Interviewer: What is the target?

Designer: A DUF493 domain-containing protein from Cytophagales, possibly just one domain of it.

Interviewer: And the site?

Designer: It spans helices carrying F10, Y76 and A80, strands carrying I29 and Y57, and loops, including the tail that ends in I86, A87 and L88.

Interviewer: The target sequence is MKEKFNEAAFKERLEAQTSFPTLYPFKFIVPKKSLAELKALFPNRQLVFKDSSKGNYTSVSFQLMVPNSERILEVYRKAATVEGLIAL

The starting binder, a nanobody, is QVQLVESGGGLVQAGGSLRLSCAASGSIERFNTVGWYRQAPGKQRELVAAILIGVITKYADSVKGRFTISRDNAKNTVYLQMNSLKPGDTAVYYCNLVVEEDDDDEMYWGQGTQVTVSS

Structure prediction before any mutation:
């Protein structure tokens, strides 16, 4: 499995390209049936929603001031628990 | 636009294995998120496996431990290795590459490849 082995490389790339702290834009796409689950994970965030043109999926965006690349990974791991969610 | 073509489906006995491929018409290196979905008759399309932001894999509970997603950027191809197949895995399988674009939240789909698992 290659996915876990790439976390160090991802963090290194982000830190080379970005000065921390930074305001990081998160964007997720979820099936409509999973939207409530996603909202429950980020209850104190100002989420911006946009339905897909076909209405089956919803795009969810928010920005978060993050102190380092590990915080970014923590958000993605938390979001990844939502059924059907993909991240951009 | 990127065109996606899935292949590797077919008829297989329960307990068998298949490897699905998704060939892209151009470089997939810039696509941080790639995925496989499936749709069985009478059901909605569901996410089966994904590589998120190039680093985090996720799997549907029903396939965890049996399926493995991977990508080969040099070949512009995404794979789904499917082991210990069950009749409940019968579906059309679609690959998906997500393009990061302003105000565009549509997902791009291939035509699908049929997987049929006989008992």
């Amino acid at each position: 499995m290659k996915e876990k082995f790439n976390e160090a490389a991802f963090k290194e790339r982000l830190e080379a390209q970005t000065s921390f702290p930074t305001l990081y834009p998160f964007k997720f796409i979820v099936p409509k049936k999973s939207l409530a689950e996603l909202k429950a994970l980020f209850p104190n965030r100002q989420l911006v929603f946009k339905d897909s043109s076909k209405g089956n999926y919803t795009s969810v965006s928010f920005q978060l001031m993050v102190p380092n690349s590990e915080r970014i990974l923590e958000v993605y791991r938390k979001a990844a628990t939502v059924e059907g969610l993909i991240a951009l | 636009q990127v065109q996606l073509v899935e292949s590797g489906g077919g008829l297989v006995q329960a307990g068998g294995s298949l490897r699905l491929s998704c060939a892209a018409s151009g470089s997939i290196e810039r696509f941080n998120t790639v995925g496989w979905y499936r749709q069985a008759p009478g059901k909605q399309r569901e996410l089966v496996a994904a590589i998120l932001i190039g680093v985090i894999t996720k799997y549907a509970d029903s396939v965890k431990g049996r399926f493995t997603i991977s990508r080969d950027n040099a070949k512009n191809t995404v794979y789904l290795q499917m082991n210990s197949l069950k009749p409940g895995d019968t579906a059309v399988y679609y690959c998906n590459l997500v393009v990061e674009e302003d105000d565009d939240d549509e997902m791009y789909w291939g035509q699908g490849t049929q997987v049929t698992v006989s008992s």

How should I read the results?

Designer: Every structure and binding outcome here is computed, with no measurement behind it. Numbering is sequential along each chain, with no antibody scheme. Each variant is built on the best design so far and compared with it.

Interviewer: What happens with T33K, N96L and V98Q together?

Designer: Predicted binding is much weaker. Originally, the binder's T33 in CDR1 rests on target I86 and hydrogen-bonds to the backbone of A87. In CDR3, N96 grazes target I86, while V98 lies against I86 and L88. Lysine and glutamine may suit this greasy patch poorly, but the variant has no reliable pose, and no edit can be singled out.

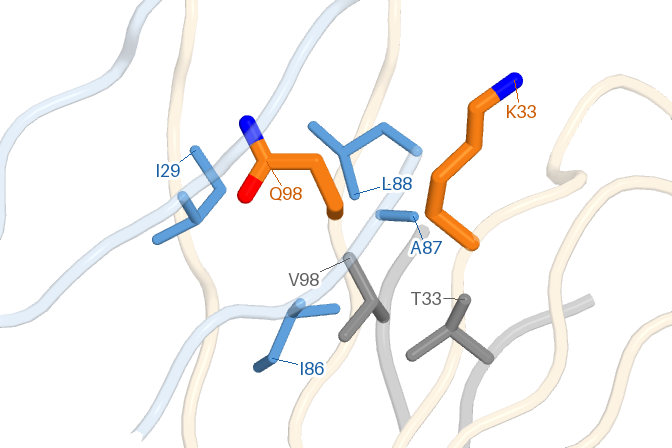
V98Q and T33K near target I29, I86, A87 and L88, with old side chains gray, new ones orange and target residues blue. In every panel, a dashed line is a polar contact in that particular model; the description keeps to bonds found in a majority of the models.

Interviewer: And G54V, in CDR2?

Designer: It is expected to reduce affinity sharply. Neither residue keeps steady contact with the target, so contacts don't explain it. The loop may need a backbone shape that glycine adopts more easily.

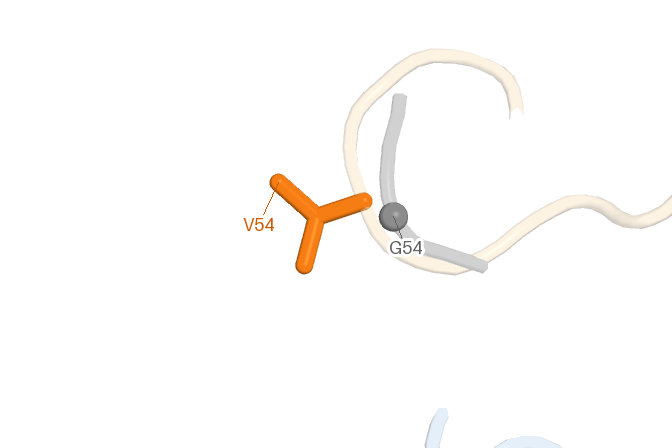
G54V, with no target residue close enough to be drawn.

Interviewer: What about V99T, in CDR3?

Designer: Predicted binding is stronger, and this becomes the best design so far. The valine has no steady contact, and the threonine only brushes target L88. Further along, binder D105 gains a hydrogen bond to target S59, and binder E106 bonds to the backbone of target S53 and K54. The more polar residue may help by changing how the loop sits.

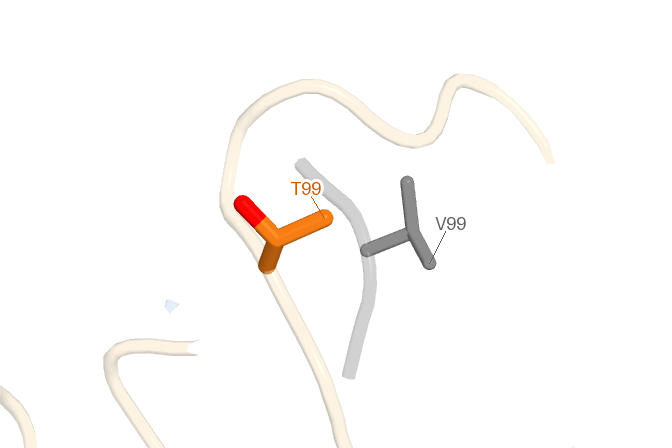
V99T, with no target residue near enough to appear.

Interviewer: How does M107I fare, also in CDR3?

Designer: Predicted affinity falls steeply, so V99T remains the only edit kept. Methionine lies against target Y57 and I86, whereas isoleucine just grazes target I29. Binder T33 also loses its packing against target I86, and binder D105 leaves target S59. A shorter, branched side chain probably lacks the reach.

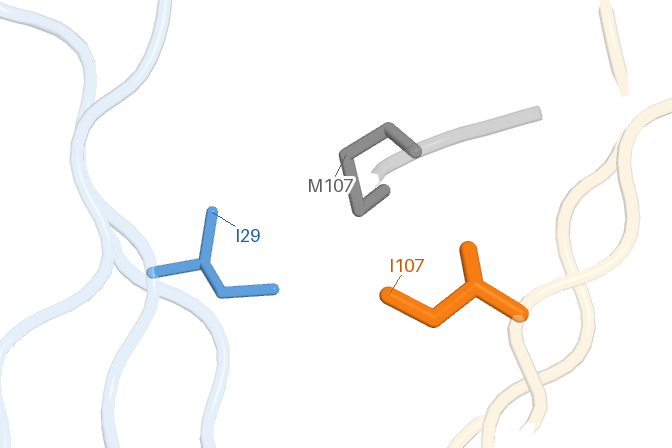
M107I beside target I29, with the old binder laid onto the new pose.

Interviewer: What do E29D, E100D and M107W do together?

Designer: They are expected to enhance affinity greatly, and all are carried forward. In CDR1, E29 has no steady contact, but D29 forms a salt bridge with target R13. In CDR3, D100 touches target L88 more lightly than E100 does, and W107 keeps target I86 while trading Y57 for I29.

The pose shifts too. Binder L52 reaches target A87, and binder D102 meets target K50. Binder D105 gives up target K27 and S59, and binder D61 comes near the like charge of target E83. The new salt bridge and the broad tryptophan ring plausibly help, but the credit belongs to the set.

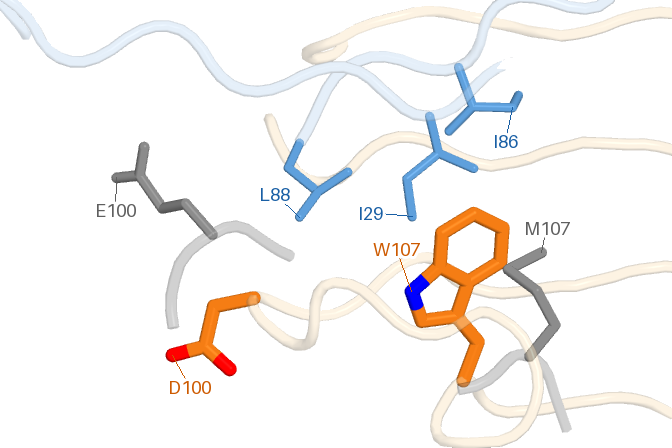
M107W and E100D near target I29, I86 and L88, with the old binder laid onto the new pose.

Interviewer: What about R30W, K58M and W107L?

Designer: That variant has far weaker predicted binding. In CDR1, R30 skims target A9 and R13, while W30 skims N6. In CDR2, K58 hydrogen-bonds to the backbone of target A80, V82 and L85. Methionine still touches A80 and L85, but has no amino group to offer their carbonyls. Binder L107 loses the tryptophan's contacts, and binder D102 loses its salt bridge to target K50. Any of these losses could contribute.

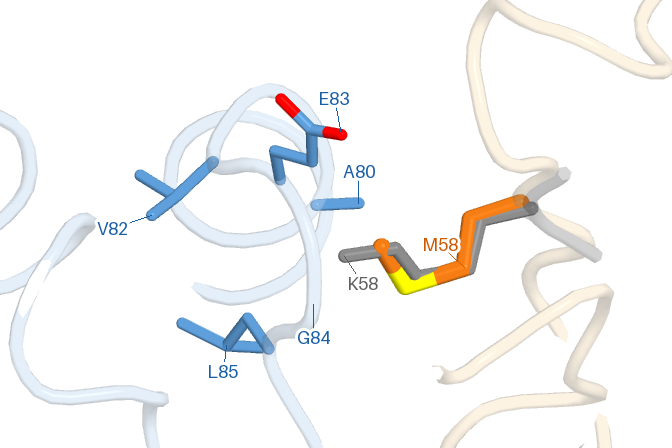
K58M beside target A80, V82, E83, G84 and L85.

Interviewer: And L52I, I56F and W107F?

Designer: They are expected to reduce affinity substantially. In CDR2, I52 retains target I86 and A87 but loses A80. Binder F56 retains target Y76, exchanging R77 for E7 and L73. Binder F107 keeps target I29 but swaps I86 for Y57. The pose moves, and binder D102 separates from target K50 and S59. All the edits preserve hydrophobic character, which suggests that shape matters as well.

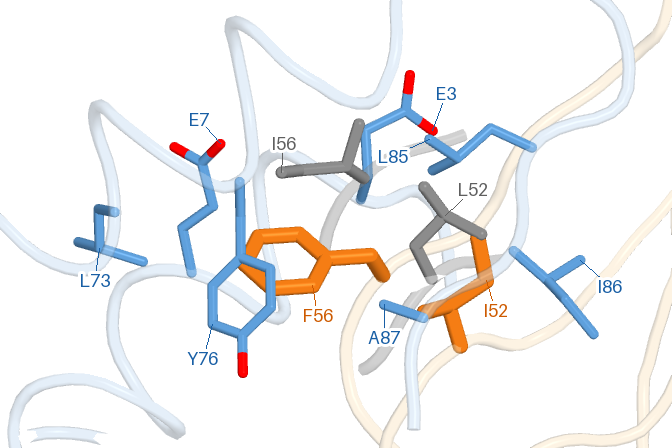
I56F and L52I among target E3, E7, L73, Y76, L85, I86 and A87.

Interviewer: What does G54Y do?

Designer: Predicted binding becomes much weaker. In the best design so far, the glycine grazes target N6. Tyrosine instead settles against target F5, as does binder N73. Added contact doesn't explain a decline, but the result fits the idea that this loop needs glycine's backbone freedom.

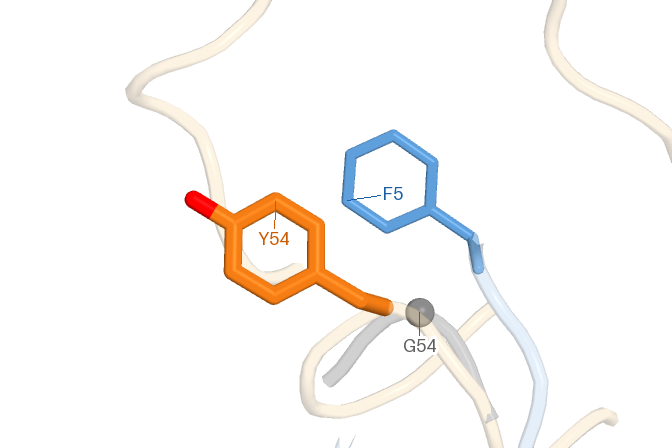
G54Y beside target F5.

Interviewer: How about R30N, T33V and V55L?

Designer: A large drop in affinity is predicted. Beforehand, binder R30 lightly touches target A9 and R13, binder T33 engages target I86 and A87, and V55 in CDR2 nestles against target N6, E7 and F10. Valine lacks threonine's hydroxyl, and leucine may crowd the helix. With no dependable pose for the variant, both explanations are guesses.

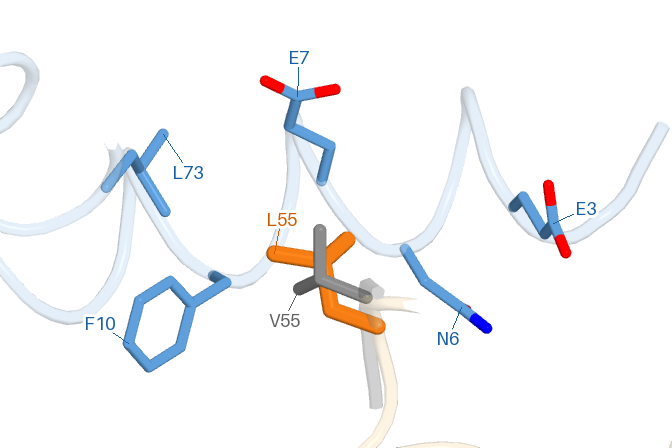
V55L near target E3, N6, E7, F10 and L73.

Interviewer: And F31V, in CDR1?

Designer: It is expected to reduce affinity markedly. The phenylalanine lies against target A9, F10 and R13, while valine makes no lasting contact. The pose shifts, and although binder D100 gains a salt bridge to target K27, framework residue L47 leaves target I86. The large ring probably helps seat the binder against this helix.

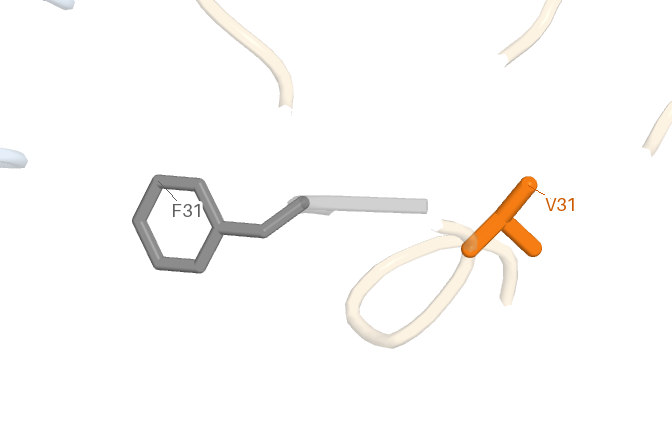
F31V, with the old binder laid onto the new pose and no target residue close enough to be drawn.

Interviewer: What happens with D102G, in CDR3?

Designer: Predicted binding is far weaker. The aspartate touches target K50 and S59 and forms a salt bridge with K50, and glycine retains none of this. Binder D105 picks up target K27 and L88, but binder D103 loses its contact with target S52. An acid facing that lysine seems to steady the loop.

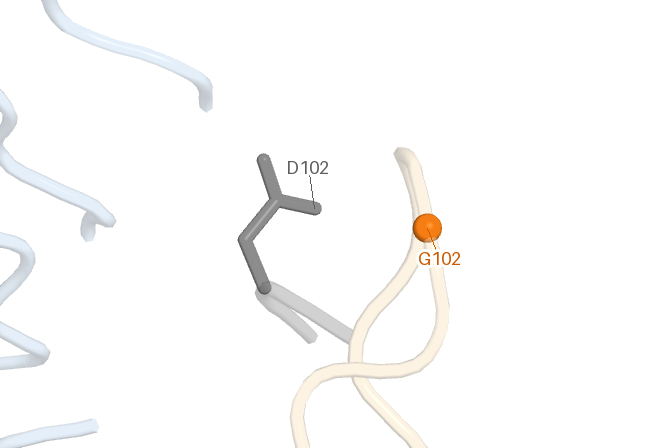
D102G, with the old binder overlaid on the new pose and no target residue within drawing range.

Interviewer: And D104L, in the same loop?

Designer: Predicted affinity is essentially unchanged, and the edit is not kept. Both side chains rest against target Y57. Leucine also reaches target I29, but binder W107 loses that contact, and binder D105 moves its hydrogen bond from target S53 to S52. The gains and losses may simply cancel.

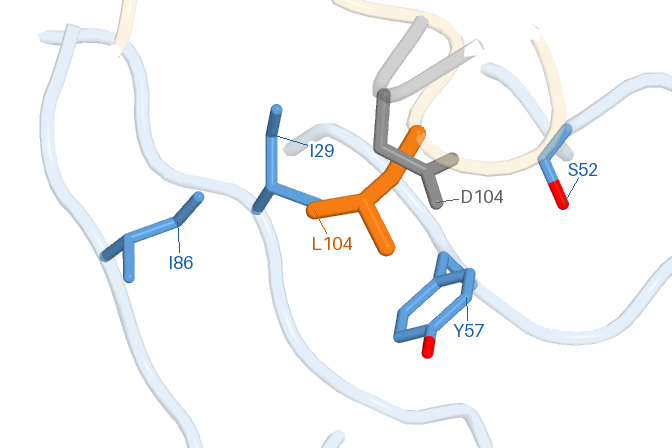
D104L among target I29, S52, Y57 and I86.

Interviewer: What of D29E, V98A and T99D?

Designer: Together they are expected to reduce affinity greatly. Binder E29 lacks the aspartate's salt bridge to target R13, despite having the same charge. Binder A98 only skims target I86 and L88, which valine covers. Binder D99 grazes target L88, much as threonine does. The lost bridge and thinner packing are plausible causes, though their effects can't be separated.

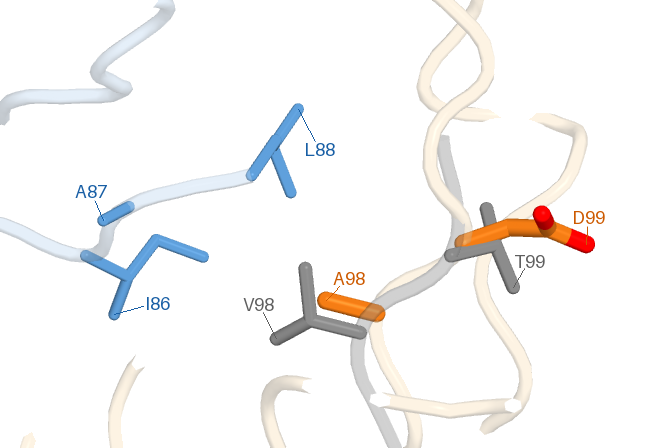
V98A and T99D near target I86, A87 and L88.

Interviewer: How does G54T turn out?

Designer: Predicted binding weakens considerably. Threonine adds faint contacts with target F10 and R13 to the one with N6. Far away, binder D102 loses target K50, while binder D105 pairs with target K27. Valine, tyrosine and threonine differ in size and polarity yet fare alike, so the loss of glycine itself is the likeliest cause.

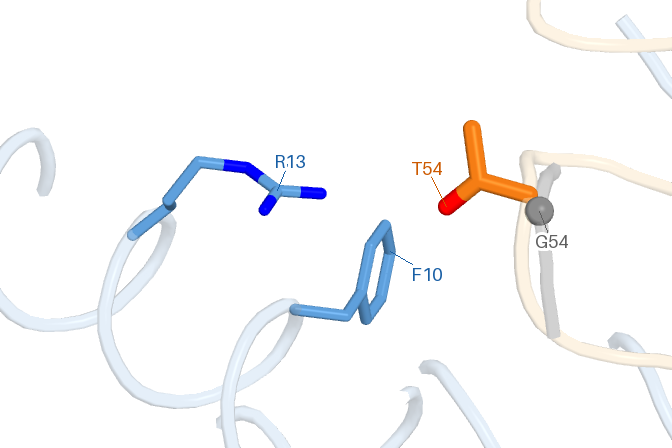
G54T beside target F10 and R13.

Interviewer: And I53F, in CDR2?

Designer: Expected affinity is much lower. The isoleucine fits against target F10 and Y76. A rigid ring may be too bulky there, but the variant yields no trustworthy pose in which to check.

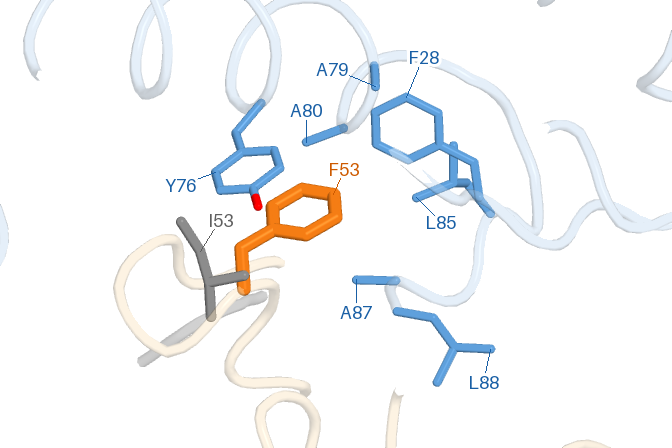
I53F among target F28, Y76, A79, A80, L85, A87 and L88.

Interviewer: What about D103G, in CDR3?

Designer: Predicted binding is weaker. The aspartate touches target S52 and S53, hydrogen-bonding to the side chain and backbone of S53. Glycine instead bonds through its own backbone to target K27 and K50, and binder D102 loses its salt bridge to K50. The loop apparently rearranges, and its new contacts seem to compensate only in part.

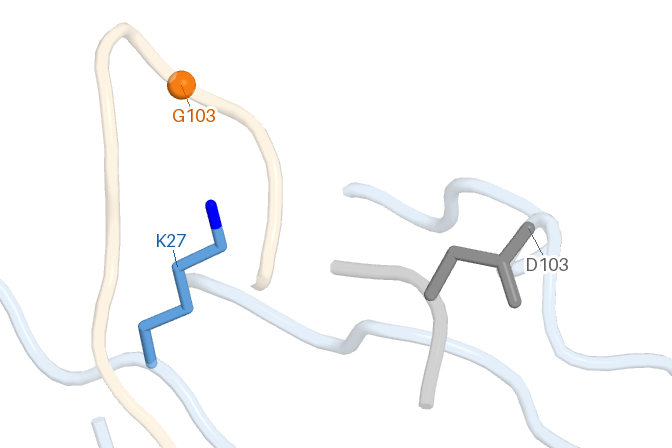
D103G near target K27, with the old binder laid onto the new pose.

Interviewer: Which design is best overall?

Designer: The one carrying E29D, V99T, E100D and M107W. Its predicted binding is far stronger than the starting design's, and its interface is modelled with confidence.

Its sequence is QVQLVESGGGLVQAGGSLRLSCAASGSIDRFNTVGWYRQAPGKQRELVAAILIGVITKYADSVKGRFTISRDNAKNTVYLQMNSLKPGDTAVYYCNLVTDEDDDDEWYWGQGTQVTVSS

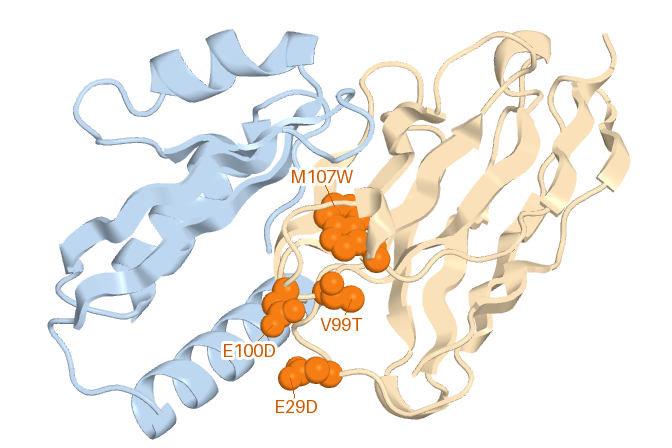
The whole final complex, with the target pale blue, the binder pale orange and side chains that differ from the start as orange spheres.

Interviewer: So what does this target want from a binder?

Designer: The predictions favor closely fitted hydrophobic side chains, bordered by well-placed polar ones. Binder T33, L47, L52, V98 and W107 surround target I86, and position 107 appears to need a long or broad side chain. Against the helices, they favor an aromatic ring at binder F31 and aliphatic residues at I53, V55 and I56.

The favored polar contacts are binder K58 with the target's backbone, binder D102 with target K50, binder D103 with target S53, and binder D29 with target R13. Threonine is preferred to valine at binder position 99, while 104 accepts aspartate or leucine.

The predictions argue against replacing binder G54, shrinking F31, putting phenylalanine at 53 or isoleucine at 107, and stripping the side chain from D102 or D103. The preferences at binder positions 29, 33, 52, 55, 56, 58 and 98, and for tryptophan at 107, are less certain because they come from combined edits, and L47 is untested.